# Side-chain recognition between a minibinder and a FeoA-like protein

The target was a bacterial ferrous iron transporter FeoA-like domain-containing protein.

Target sequence: MPHADPRSARNGRGRLVSTPVATPSLDQLRPGGRGRITRIDGEDGLVQRLMEMGLLEGEEVEVVGFAPMGDPMEVRLGDYRLSLRRVEAARVHVEPL

Starting minibinder sequence: PSVVRRVIRKAKEILREILGGEVLEIELIAREGDIFTLYVRLKGEESRTPFVVDKDGKLYFRQ

The two are predicted to dock like this:
Amino acid sequence: MPHADPRSARNGRGRLVSTPVATPSLDQLRPGGRGRITRIDGEDGLVQRLMEMGLLEGEEVEVVGFAPMGDPMEVRLGDYRLSLRRVEAARVHVEPL
Amino acid sequence: PSVVRRVIRKAKEILREILGGEVLEIELIAREGDIFTLYVRLKGEESRTPFVVDKDGKLYFRQ
């Protein structure tokens, strides 16, 4: 017996398109927002410095707040905090929690 | 745990013993290799106090 499945029966014209995964950067979270670091963009000395300060894949990070002018921002990594320029935080991609 | 997390944990223990107060907040200000500069705020104080520690928790705070 034929099985009719219009979604699956296309001749390949319509590829499956999942909703794009929104991978916000750390600077896009609101105060109190939490995320798990998924990647850090770049291979330069700035990225190395961020990783040395503890911004590593798999780590949970919370946005504490922003300075009055909107930059820098302060984040929490477990028992300590860091101040980050927004351009630095923009390199840090997170999965919101 | 990361090296930074381990250093912070050791620093909290030592600072609590030396200062006699509860550590409320620590900010990592700078890292130069295995030397860490921290701002520490104790319970009941508004000011933050700078400390320099190494990866083993040895204090290098200068008067």

All structures and outcomes described here were computed predictions, not laboratory measurements.

## 1. E25Q and L28I

Introducing E25Q and L28I into the binder greatly decreased its predicted affinity, leaving no reliable model of the complex. In the starting design, Glu25 formed a salt bridge with target Arg81, while Leu28 lay against target Met53, Tyr80 and Leu82. Either removing the charge or moving the side-chain branch toward the backbone could have been responsible.

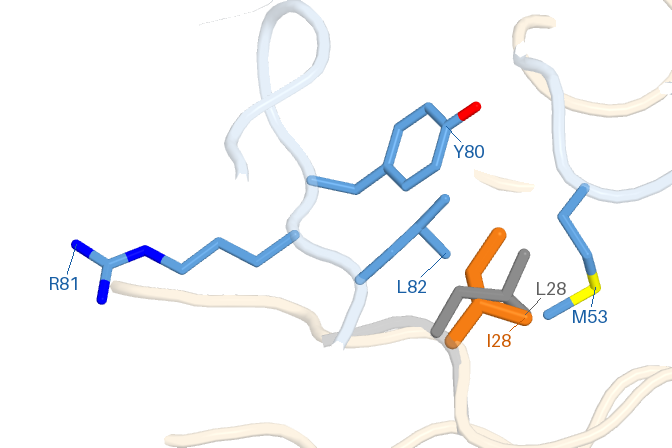
L28I is shown with the old side chain gray, the new one orange, and target Met53, Tyr80, Arg81 and Leu82 blue. In every panel, a dashed line is a polar contact in that particular model; only those that persist from model to model count as bonds in the text.

## 2. R5V and E25K

With R5V and E25K in place, the binder was predicted to fall far short of the current lead, still the starting design. Its placement became uncertain. Valine could not reproduce the salt bridge from binder Arg5 to target Glu59, and lysine presumably brought a repelling charge toward target Arg81.

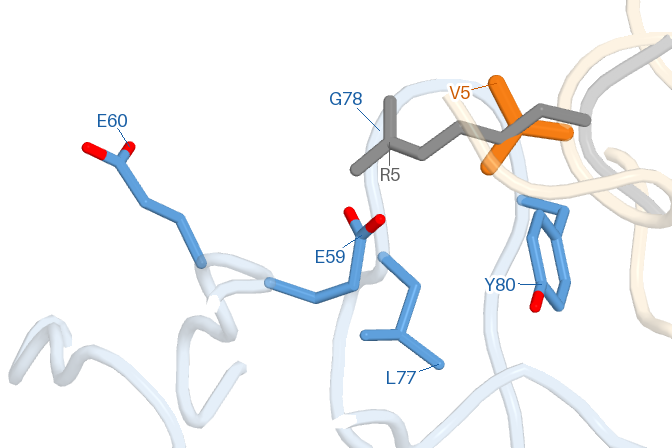
R5V is shown near target Glu59, Leu77 and Tyr80.

## 3. E25K, L28F and R31K

With E25K, L28F and R31K, the binder was expected to bind far less tightly, and no dependable complex emerged. The charge reversal now came with a bulky ring at position 28 and replacement of binder Arg31, which had hydrogen-bonded to the backbone of target Glu52. Their effects could not be separated.

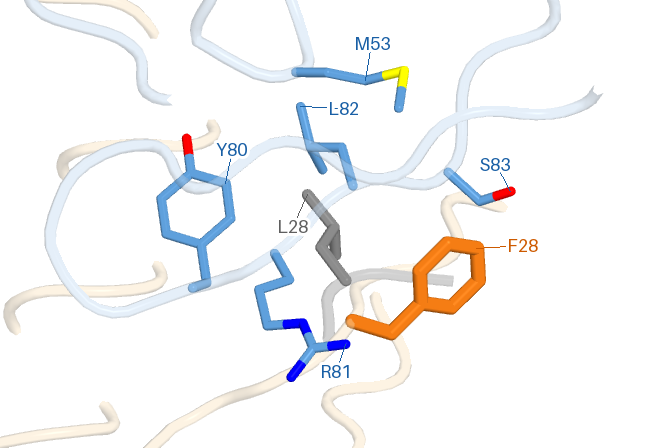
L28F is shown with target Met53, Tyr80 and Leu82.

## 4. I8L, I26P and R31Q

With I8L, I26P and R31Q in place, predicted binding fell sharply, and the binding geometry was unresolved. Binder Ile8 had contacted target Asp79 and Tyr80, and binder Ile26 had shared a backbone hydrogen bond with target Arg81. Proline lacks an amide hydrogen and plausibly disrupted this strand pairing, although the other changes may have contributed.

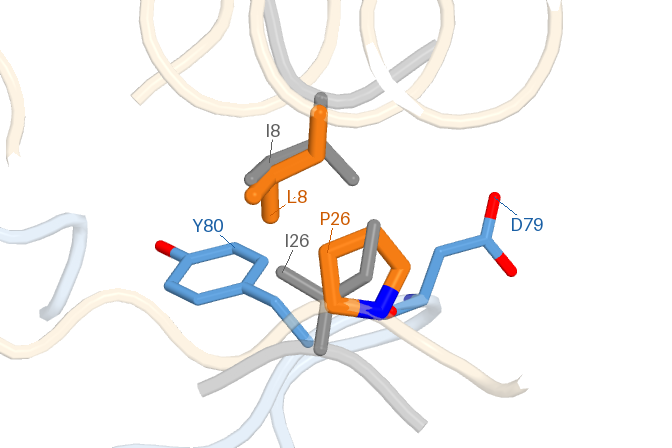
I26P and I8L are overlaid on the earlier design's pose beside target Asp79 and Tyr80.

## 5. I26V and E27L

The changes modelled here were I26V and E27L, and they appeared to leave binding essentially unaffected. Binder Val26 preserved the backbone bond and the contact with target Tyr80. Binder Leu27 traded a hydrogen bond to target Ser83 for packing and removed a like charge beside target Glu74, so gains and losses may have cancelled. Neither change was kept.

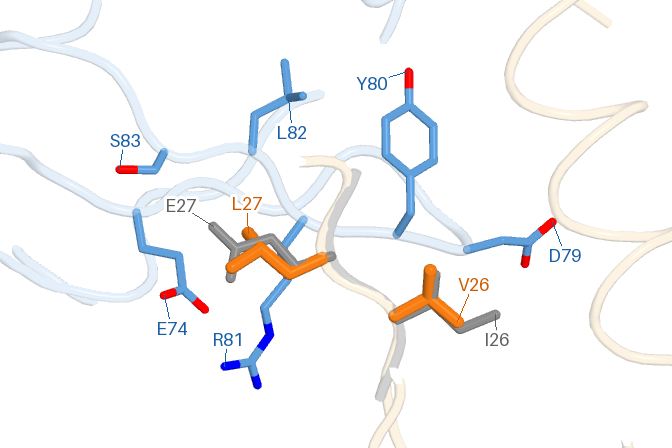
E27L and I26V are shown with target Glu74, Tyr80, Arg81 and Ser83.

## 6. R5K and R31V

The R5K and R31V variant, modelled with the target, seemed about equal to the current lead and was not adopted. Lysine maintained the salt bridge to target Glu59. Valine gave up target Glu52 but rested against neighbouring Met53, suggesting that the hydrogen bond from binder Arg31 was replaceable.

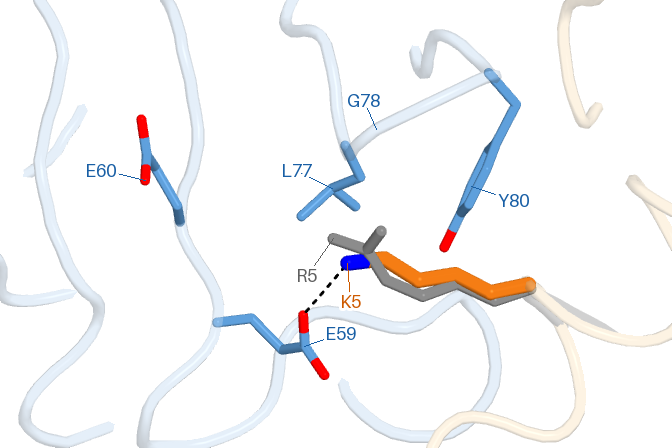
R5K is shown near target Glu59, Glu60 and Tyr80.

## 7. R5M, E25D and R31H

Introducing R5M, E25D and R31H decreased the binder's predicted affinity. Its Asp25 and His31 retained their predecessors' contacts, whereas Met5 exchanged the salt bridge to target Glu59 for packing against target Tyr80. Binder Ile8 also lost touch with target Asp79. The cost therefore may have arisen along the binder's helix.

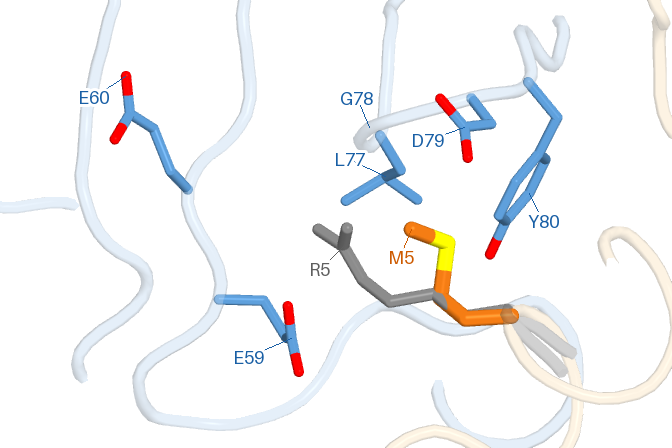
R5M is shown with target Glu59, Asp79 and Tyr80.

## 8. V4L and I29V

With V4L and I29V in place, the binder was predicted to underperform the current lead. Its Leu4 reached target Met53 as well as Tyr80, while position 29 only grazed Met53 before and after. The contacts did not explain the decline.

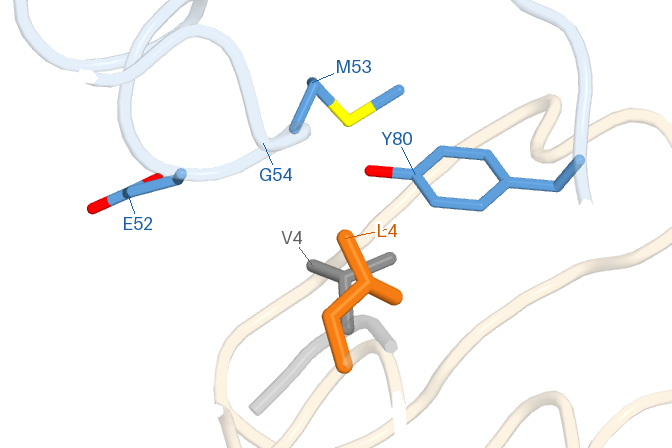
V4L is shown beside target Met53 and Tyr80.

## 9. I8V and E25D

With I8V and E25D, the binder was predicted to bind more tightly, and this variant became the current lead. Both shorter side chains kept their partners: Val8 met target Asp79 and Tyr80, and Asp25 paired with target Arg81. Binder Glu27 gained a salt bridge to that arginine too. The pair may have allowed a closer fit, but Asp25 and the extra bridge had also appeared in variant 7, so they did not guarantee improvement.

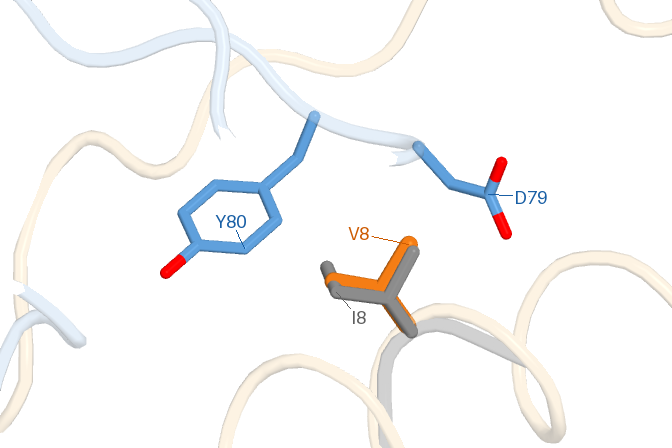
I8V is shown beside target Asp79 and Tyr80.

## 10. L28H and A30L

With L28H and A30L in place, computed binding dropped steeply, and the binder could not be placed reliably. Polar histidine probably suited the hydrophobic patch of target Met53, Tyr80 and Leu82 poorly. Enlarging binder Ala30, previously at the fringe of that methionine, may have added crowding.

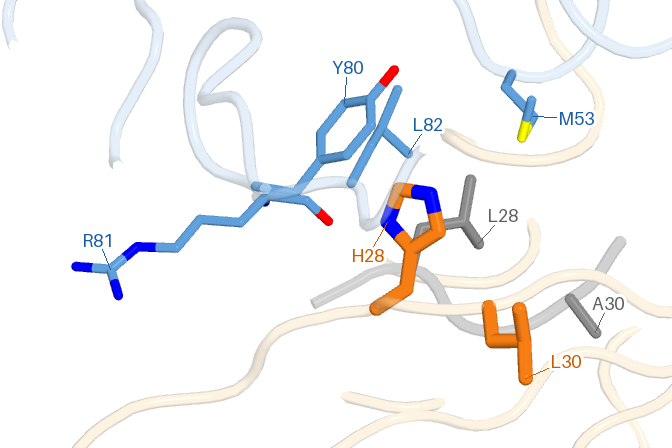
L28H and A30L are shown with target Met53, Tyr80 and Leu82.

## 11. V8Y and K12H

This model carried V8Y and K12H, which were predicted to impair binding severely. No trustworthy arrangement resulted. Tyrosine may have been too large for the space beside target Asp79 and Tyr80, while mostly neutral histidine was unlikely to replace the salt bridge from binder Lys12 to that aspartate.

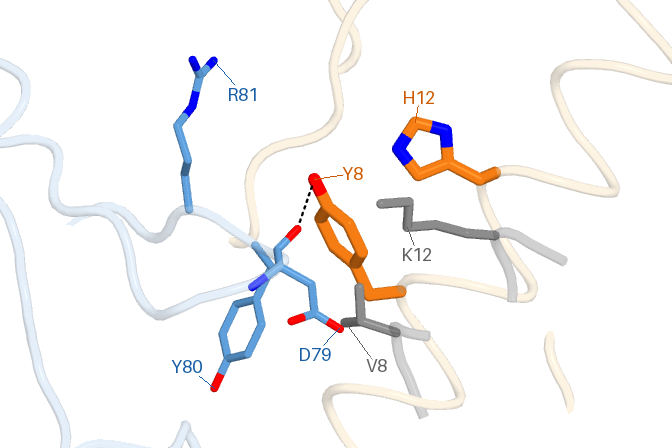
V8Y and K12H are shown near target Asp79, Tyr80 and Arg81.

## 12. R5K and V8F

The R5K and V8F variant was modelled as a much weaker binder, without a well-defined position on the target. Because R5K had been tolerated in variant 6, suspicion fell on phenylalanine, consistent with limited room for a ring at binder position 8.

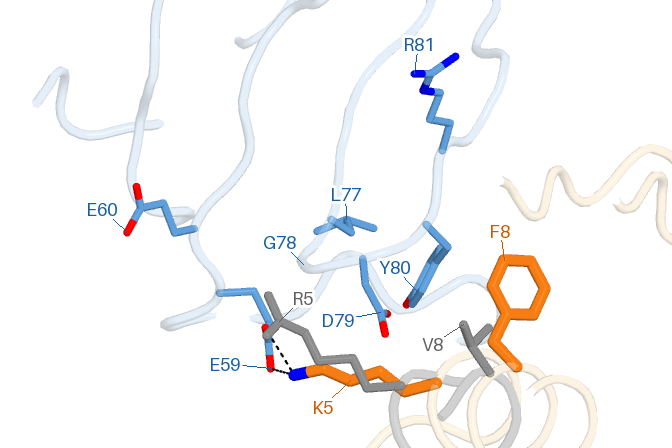
R5K and V8F are shown with target Glu59, Asp79 and Tyr80.

## 13. L28I and R48E

Introducing L28I and R48E greatly lowered predicted affinity. Binder Ile28 kept its backbone hydrogen bond to target Arg81 but no longer reached target Leu82, and binder Ile26 lost contact with target Tyr80. New salt bridges, from binder Glu48 and Asp25 to target Arg81 and Arg76 respectively, did not compensate. Together with variant 1, this suggested that leucine's shape mattered beyond its hydrophobicity.

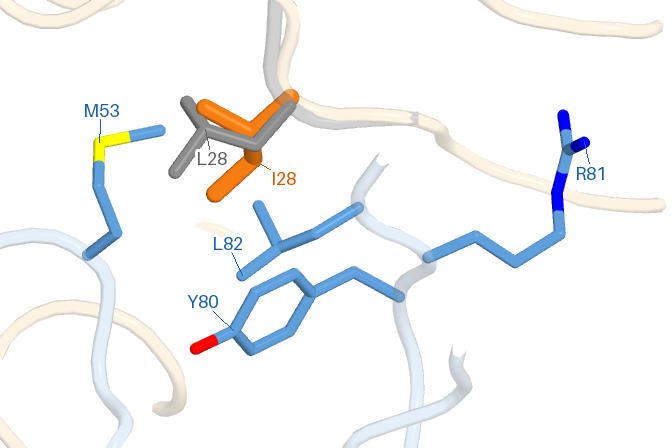
L28I is shown with target Met53, Tyr80, Arg81 and Leu82.

## 14. D25Y, I29Y and R31Y

With D25Y, I29Y and R31Y in place, the binder was predicted to trail the current lead by a wide margin, and its orientation was uncertain. The changes removed an acidic partner of target Arg81 and loaded the binding strand with large rings, either of which could have spoiled the fit.

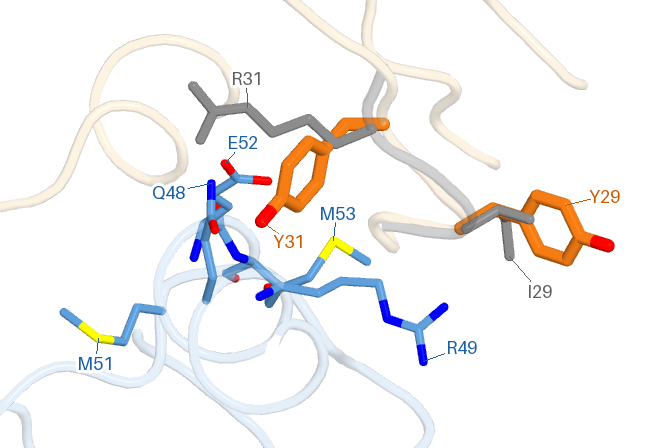
R31Y and I29Y are superimposed on the earlier design's pose near target Arg49, Glu52 and Met53.

## 15. D25W and I29L

With D25W and I29L, the binder was expected to bind less tightly. Tryptophan still lay against target Arg81, but the salt bridges to it from binder positions 25 and 27 disappeared, as did packing between binder Ile26 and target Tyr80. Binder Leu29 made no persistent contact. Aromatic packing seemed a poor substitute for charge pairing here.

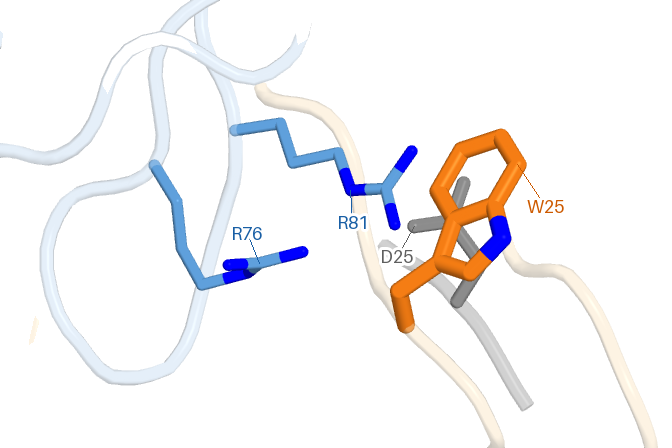
D25W is shown beside target Arg76 and Arg81.

## 16. R5Q and P50T

With R5Q and P50T in place, predicted binding rose, and both changes passed into the current lead. Glutamine replaced the salt bridge to target Glu59 with a hydrogen bond, indicating that a neutral polar partner could suffice. Binder Thr50 made no lasting target contact, although removing proline might have steadied its strand. Neither change could be credited alone.

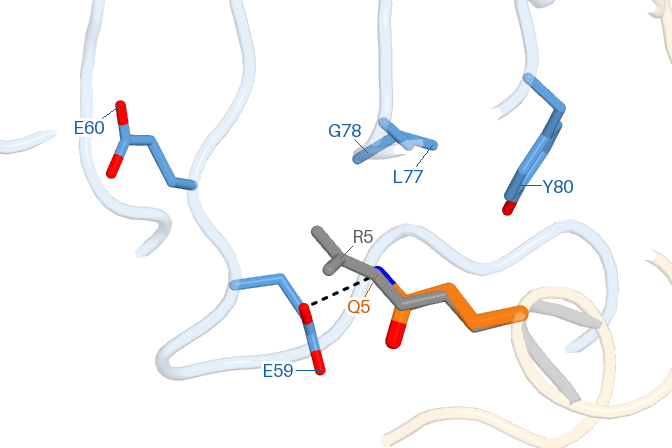
R5Q is shown near target Glu59, Leu77 and Tyr80.

## 17. G21A, R48P and Y60L

The changes modelled here were G21A, R48P and Y60L, and they were predicted to enhance binding. All were kept, though none of the new residues touched the target consistently. Replacing binder Arg48 removed a positive charge near target Arg81, and alanine and proline may have stiffened their loops. Relief of repulsion was only a possible explanation, since variant 13 had also removed that charge.

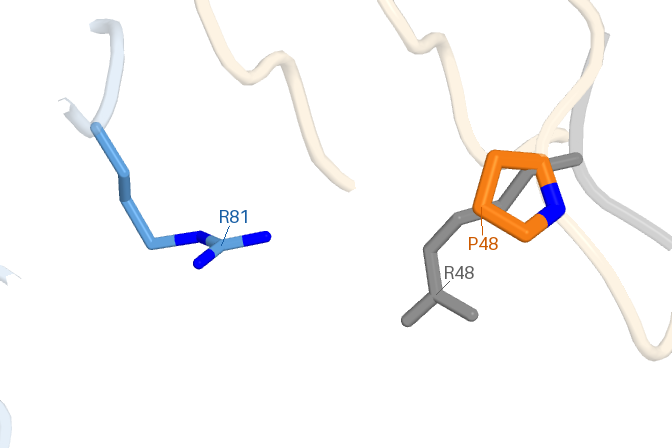
R48P is shown with target Arg81.

## The resulting design and the target's preferences

Variant 17 was the best design overall, with predicted binding far better than at the start and a confidently modelled interface. It carried R5Q, I8V, G21A, E25D, R48P, P50T and Y60L.

Final sequence: PSVVQRVVRKAKEILREILGAEVLDIELIAREGDIFTLYVRLKGEESPTTFVVDKDGKLLFRQ

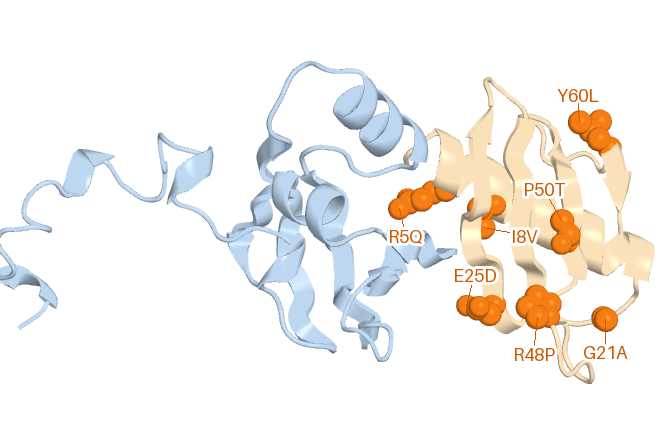
The final complex is shown with the target pale blue, the binder pale orange, and side chains that differ from the start as orange spheres.

The predictions favored a binder strand whose backbone paired with target Arg81 through positions 26 and 28. Isoleucine or valine suited position 26, against target Tyr80, while position 28 did best with leucine spanning target Met53, Tyr80 and Leu82. An acid was preferred at position 25: in the final model, Asp25 bridged target Arg76 and Arg81, with binder Glu27 also engaging the latter. Binder Arg31 held target Glu52, though positions 27 and 31 each tolerated an aliphatic replacement.

On the binder's helix, the predictions favored compact valines at positions 4 and 8 against target Tyr80, and a hydrogen-bond donor at position 5 for target Glu59. Because changes always came in combination, these individual preferences remained inferences. The features to avoid appeared to be proline at position 26, rings at position 8, loss of the acid at position 25, and replacement of Leu28, even by its isomer isoleucine.